Student: The target is a bacterial PTS sugar transporter subunit IIB: MVKVLAICGNGMGTSMMIKMKVKKFLSGKGIDASVNSGSLGDSTSMIPLNDIIMCSKHIAANLKVPAGKHLIALTNLLDEKEFGPKLLEIVNS

The starting minibinder is: DLEEFAEIVKEFAKFVKEASKDDVKELRQVLEEFKEDLERLIANDDDVDEDIIKEIQKLLEKAEKLLDAMS

Predicted starting complex, target first:
Amino acid sequence: MVKVLAICGNGMGTSMMIKMKVKKFLSGKGIDASVNSGSLGDSTSMIPLNDIIMCSKHIAANLKVPAGKHLIALTNLLDEKEFGPKLLEIVNS
Amino acid sequence: DLEEFAEIVKEFAKFVKEASKDDVKELRQVLEEFKEDLERLIANDDDVDEDIIKEIQKLLEKAEKLLDAMS
């Protein structure tokens, strides 16, 4: 099971939508995944529990991600054309 | 800010348009959260652009009608 964390600075609606889109994408590729979301303030406690960290580029610049985890810095967390190839690259590696 | 939120809601409406019937229940929850998010943005900002608010409300209404048709 791949554990994905989306760090979002927006409201609860955006967080839920990101989770739906990412989960649907990975499920459509036959990838068993858990998708979670949290604020930047939650990141210290949540990052250790996940394998892949997705966030905006400006959040990524201020984020400490341990070695062995994968960071995906995105322009638009809702854009499957952006996050899809990046997720697959990590999963297929 | 309201302009960024409007773009997010626009993406939501597009996602609803292409969604399957199986997603309707969860998408309604997202819709309700977006309505609450909008209320918070309006309440916390003394200088709101009413045209952008109307655009967001129209997008949310469109998304809601699409979900109703899929139910």

Tutor: Every structure and every effect on binding here comes from computation rather than experiment.

Student: What happens with I8M/D23K/V30P in the binder?

Tutor: I8 rests against the target's T14, D23 touches its M20 and forms a salt bridge with K24, and V30 lies against G13 and M16. Predicted affinity decreases sharply, and no reliable bound arrangement emerges. Proline probably disrupts the binder's second helix, and lysine could repel K24, but the three effects cannot be separated.

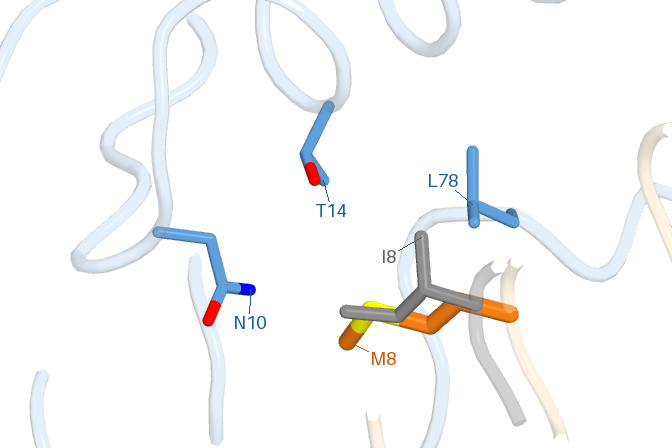
I8M near target N10, T14 and L78, overlaid on the earlier pose, with the old side chain gray, the new one orange and target residues blue. The close-ups each come from a single predicted structure, whose polar contacts are dashed; a bond that most other predictions lack is treated as absent in the text.

Student: How about A19D/V30F/D37S?

Tutor: A19 is in a binder loop with no lasting target contact. V30 meets the target's G13 and M16, while D37 touches G11 and hydrogen-bonds to the backbone of G13. This is a much poorer predicted binder, with no dependable placement. Phenylalanine may be too bulky there, and serine may fail to replace the aspartate's bond.

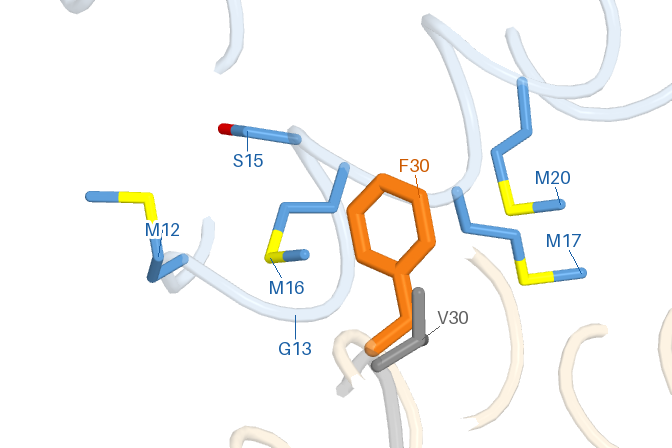
V30F overlaid on the earlier pose, with target M12, G13, S15, M16, M17 and M20.

Student: And F12P alone?

Tutor: The binder's F12, in the first helix, leans on target M17. The design falls far behind in the prediction, and its position on the target becomes uncertain. Proline both removes an aromatic partner for methionine and lacks the backbone NH a helix needs, so either packing or folding could be responsible.

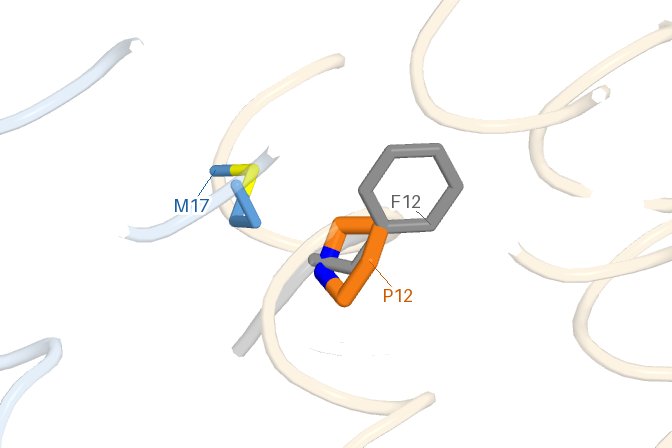
F12P with target M17.

Student: What does L27H do?

Tutor: L27, in the second helix, sits against target M20. Predicted affinity decreases steeply, and no convincing complex forms in the model. A polar ring is probably a poor substitute for leucine beside a greasy methionine, and it may also unsettle the binder's own packing.

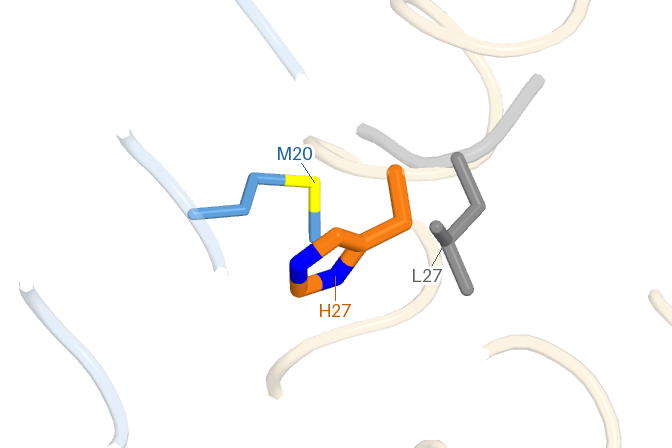
L27H overlaid on the earlier pose, with target M20.

Student: What about D37G?

Tutor: That removes the side chain that touches target G11 and bonds to the G13 backbone. The result is a far poorer predicted binder, with no trustworthy pose. G13 lies near the start of a target helix, where exposed backbone NH groups typically welcome a carboxylate, so the swap likely takes away an anchor.

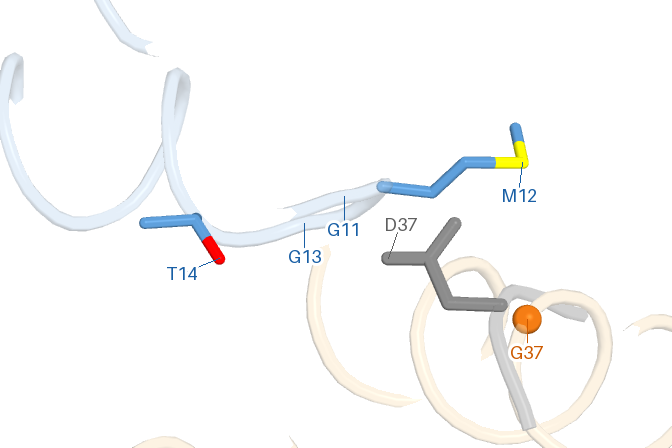
D37G with target G11, M12, G13 and T14.

Student: And E33G?

Tutor: E33 lies against the target's M12 and M16. This design comes out ahead in the prediction and becomes the working design. G33 only grazes M12 and G13, but binder D37 now touches M12 and gains a hydrogen bond to its backbone. Binder V30 also trades its contact with G13 for one with M17. Removing a long, charged side chain plausibly lets the helix settle more snugly.

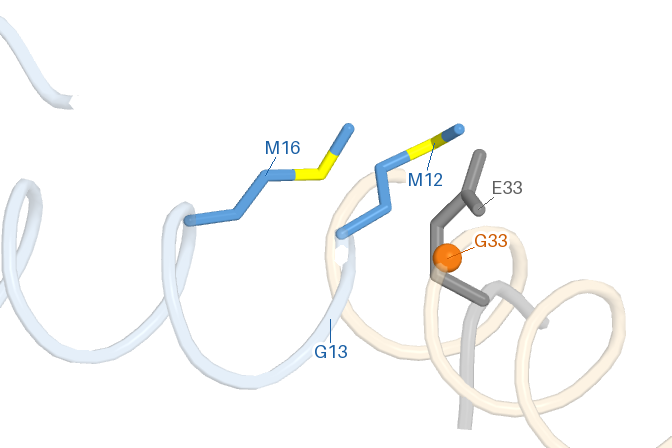
E33G with target M12, G13 and M16.

Student: With G33 in place, what does D37S do?

Tutor: D37 now touches target G11 and M12 and bonds to the backbones of M12 and G13. Predicted affinity decreases greatly. Serine just brushes G11 and M12 and makes neither bond, although binder Q29 picks up a contact with M16. A short, neutral hydroxyl apparently cannot stand in for the carboxylate.

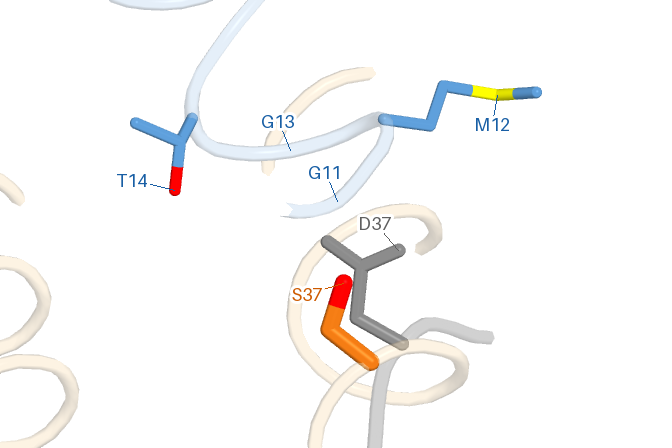
D37S with target G11, M12, G13 and T14.

Student: How does E4T/D23I/E26Q fare?

Tutor: E4 skims the target's N10, D23 touches M20 and pairs with K24, and E26 rests on M20. The design comes out far behind in the prediction. T4 has no stable contact, I23 loses the salt bridge and hardly reaches M20, and Q26 keeps its M20 contact. Elsewhere, binder E11 pairs with K21 and F15 reaches K24, but F15 leaves M17 and D37 stops packing against M12. The lost charge pair may contribute, along with this wider rearrangement.

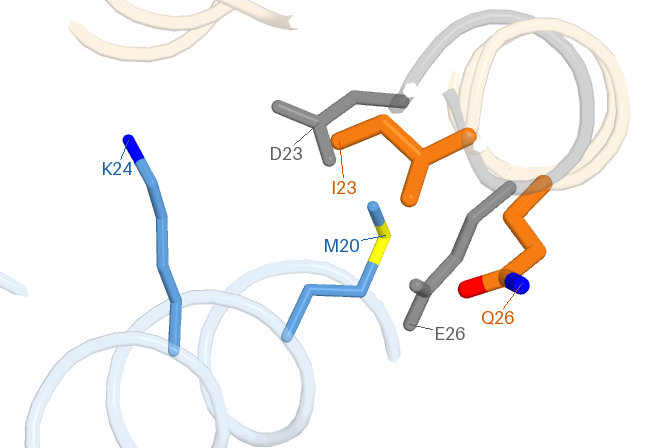
D23I/E26Q with target M20 and K24.

Student: What about D37L?

Tutor: Again the starting point is the aspartate bonded to the target's M12 and G13 backbones. Leucine makes a much poorer predicted binder that cannot be placed with confidence. It has a similar branched shape but cannot accept hydrogen bonds. Together with glycine and serine, this suggests the site needs the carboxylate's chemistry more than its bulk.

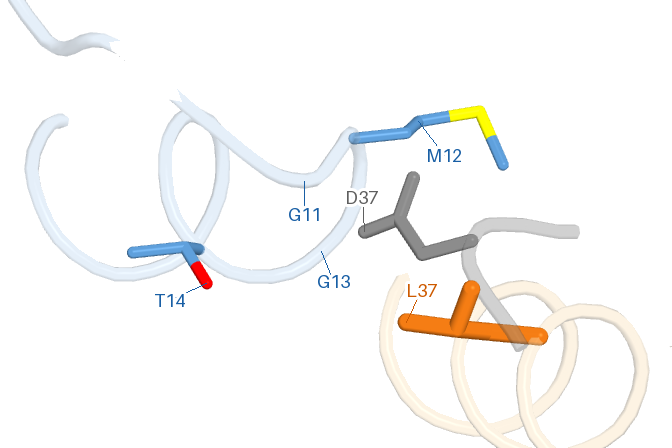
D37L with target G11, M12, G13 and T14.

Student: And E11W?

Tutor: E11, in the first helix, has only glancing contact with target M17 and L78. Predicted affinity is essentially unchanged, so the swap is not kept. Tryptophan lies against L78 and D79, and binder I8 also reaches L78. The contacts don't explain why the added packing brings no gain.

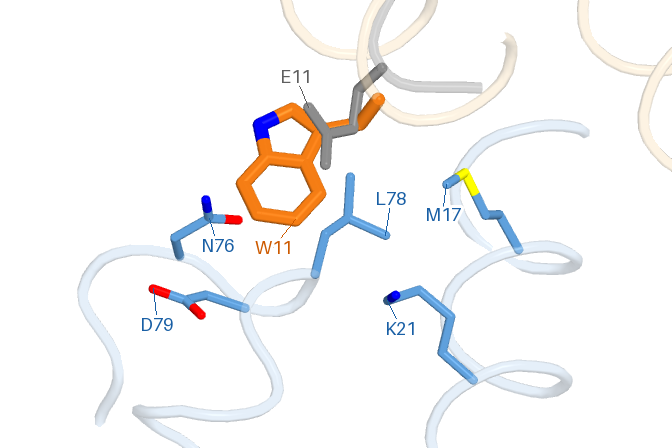
E11W with target M17, K21, N76, L78 and D79.

Student: What happens with E11D/V30S/R40Q?

Tutor: E11 grazes the target's M17 and L78, V30 sits against M16 and M17, and R40 brushes M12. The design comes out behind in the prediction. D11 touches M17 and forms a salt bridge with K21, S30 bonds to the G13 backbone, and Q40 has no lasting contact. Binder I8, F15 and Q29 gain contacts, while D37 loses its packing against M12. Perhaps the new polar bonds cannot repay the loss of valine between two methionines, though no swap is isolated.

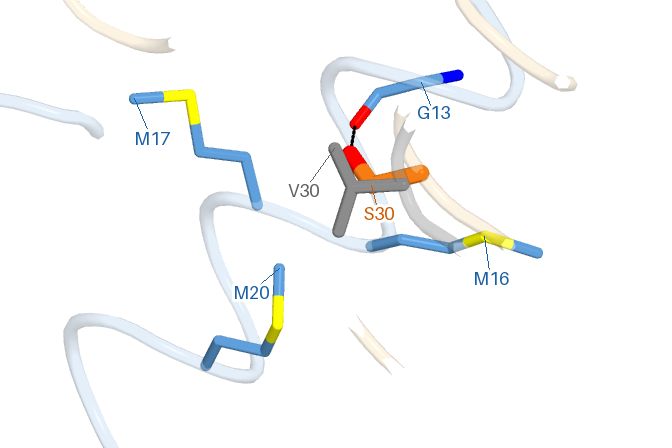
V30S with target G13, M16, M17 and M20.

Student: How about E7Y?

Tutor: E7, in the first helix, makes no consistent contact with the target. Predicted affinity increases, and Y7 joins G33 in the working design. The tyrosine hydrogen-bonds to N76 in a target loop, and binder I8 gains a contact with L78. That L78 contact also appears with E11W without a benefit, so tyrosine's reach to N76 is the likelier explanation.

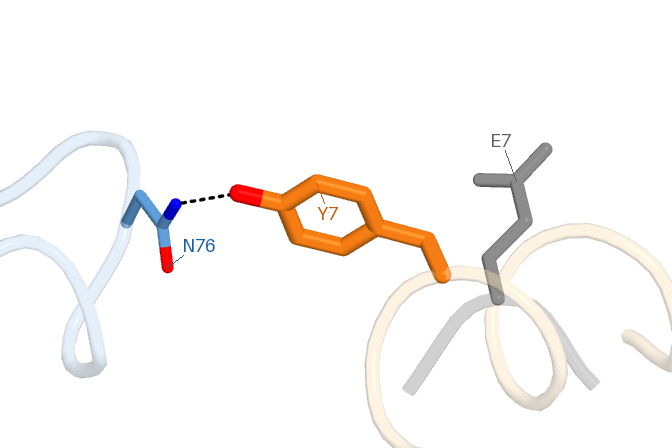
E7Y with target N76.

Student: And D23E?

Tutor: D23 touches target M20 and K24, forming a salt bridge with the lysine. The two designs come out about level in the prediction, and D23 stays. Glutamate preserves both contacts and the bridge. The flexible lysine can presumably accommodate an acid of either length.

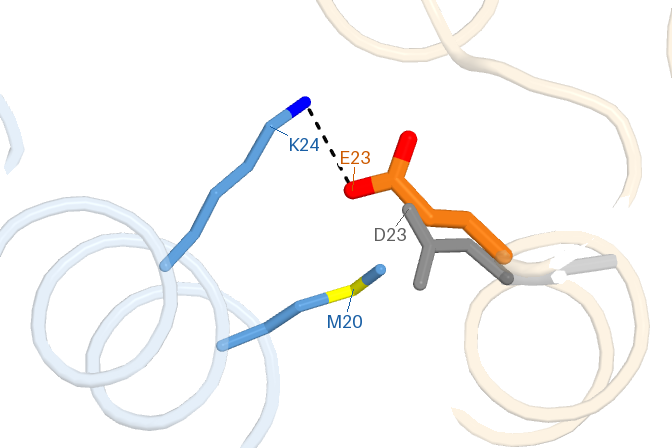
D23E with target M20 and K24.

Student: What does F15I/D23N/E36I do?

Tutor: F15 spans the target's M17, M20 and K21, D23 touches M20 and pairs with K24, and E36 skims M12. This is a far poorer predicted binder. I15 keeps M17 and K21 but misses M20, N23 only grazes K24, and I36 still just skims M12. Losing both the ring's coverage and the charge pair probably weakens the hold around M20, in proportions this design cannot reveal.

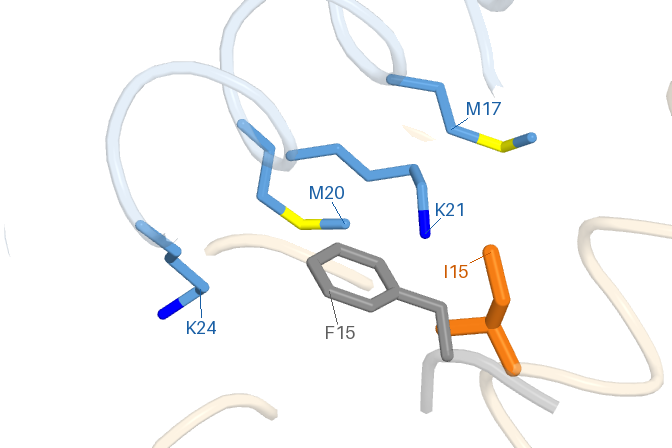
F15I with target M17, M20, K21 and K24.

Student: What about I8D/V30I/K35R?

Tutor: I8 rests on the target's T14 and L78, V30 on M16 and M17, and K35 has no regular target partner. The result is a better predicted binder, and all three swaps enter the working design. D8 keeps both contacts and adds hydrogen bonds to N10 and T14. I30 extends to G13 and M20 while retaining M16 and M17. R35 stays clear of the target, and binder D23 loses its packing against K24 but keeps the salt bridge. Aspartate seems to suit the polar spot and isoleucine the methionine patch, but neither can be credited alone.

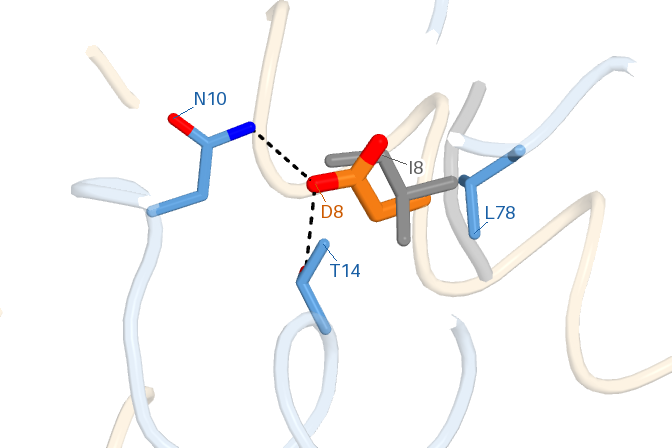
I8D with target N10, T14 and L78.

Student: And D23N by itself?

Tutor: D23 touches target M20 and still pairs with K24. Predicted affinity decreases. Asparagine keeps the M20 contact but loses the salt bridge. Since it is nearly the same size as aspartate, and glutamate is tolerated, the negative charge appears to be what matters.

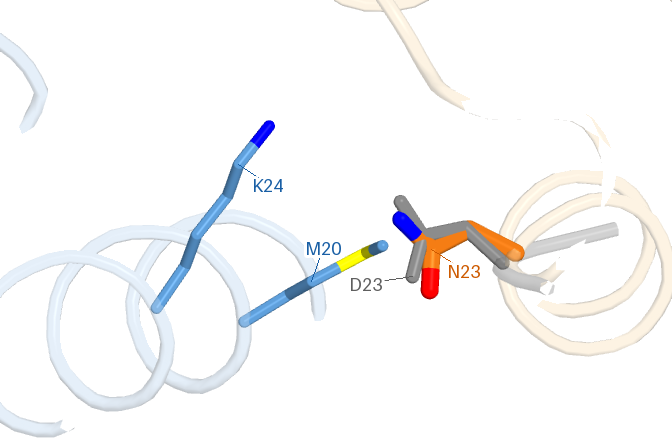
D23N with target M20 and K24.

Student: How does Y7F/G33V/F34I turn out?

Tutor: Y7 bonds to the target's N76, G33 lightly brushes M12, G13 and M16, and F34 covers G13, T14 and M17. The design lands far behind in the prediction. F7 touches N76 without a hydrogen bond, V33 presses on M12, G13 and M16, and I34 retains only G13. Binder I30 loses G13, and D37 loses its packing against M12. Valine may prop the helix away, but the missing hydroxyl and the smaller residue at 34 could matter as much.

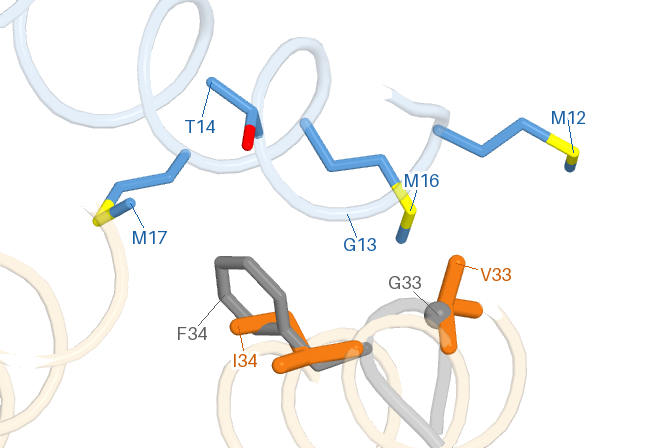
G33V/F34I with target M12, G13, T14, M16 and M17.

Student: And Y7R/F12Q/R40D?

Tutor: Y7 bonds to the target's N76, F12 leans on M17, and R40 has only a faint contact with M12. Predicted affinity decreases sharply, leaving no reliable pose. Glutamine at 12 may deprive M17 of a hydrophobic partner, which would fit the F12P result, but the other swaps could contribute too.

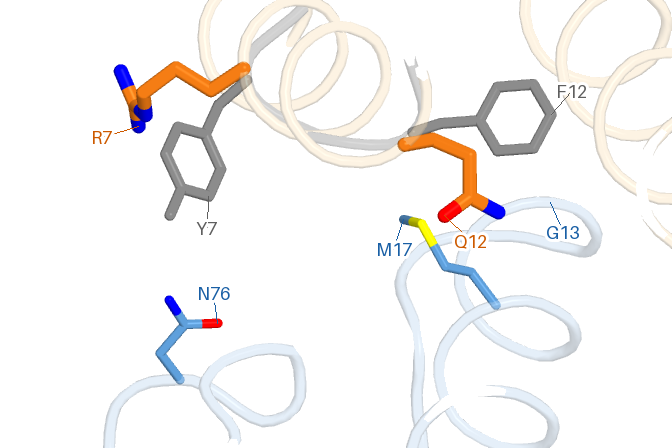
Y7R/F12Q overlaid on the earlier pose, with target G13, M17 and N76.

Student: Which design is best overall?

Tutor: The working design carrying E7Y/I8D/V30I/E33G/K35R. It is a far better predicted binder than the start, and its interface is modelled with confidence.

Its sequence is: DLEEFAYDVKEFAKFVKEASKDDVKELRQILEGFREDLERLIANDDDVDEDIIKEIQKLLEKAEKLLDAMS

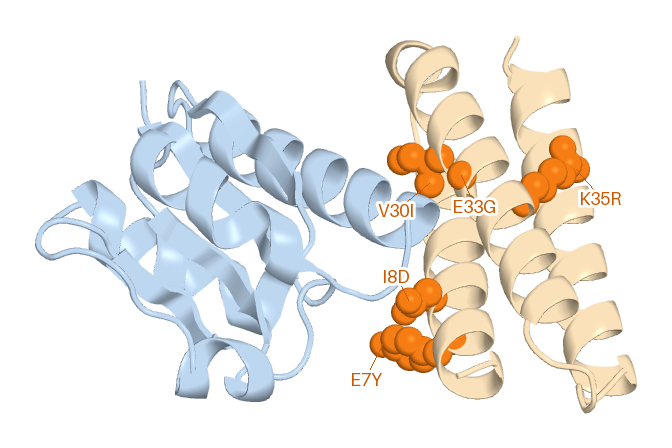
The whole final complex, with the target pale blue, the binder pale orange and the side chains that differ from the start as orange spheres.

Student: So what does this target want from a binder?

Tutor: The predictions favor hydrophobic cover for the target's M16, M17 and M20, with polar anchors around it. Binder F12, F15, L27, I30 and F34 supply that cover, with E26 also resting on M20. Only positions 12 and 27 among these are tested singly, so the case for the other side chains is less direct.

The clearest anchor is aspartate at binder position 37, bonded to the backbones of target M12 and G13, with glycine at 33 apparently leaving room for a close approach. The predictions also favor either acid at 23 facing target K24, and tyrosine at 7 reaching N76. Aspartate at 8, bonded to N10 and T14, belongs to a favored combination.

They disfavor proline in the binder's helices, polar residues in the hydrophobic patch, a neutral residue at 23, and glycine, serine or leucine at 37. Extra contact alone is not enough, as tryptophan at 11 touches more of the target with no predicted gain.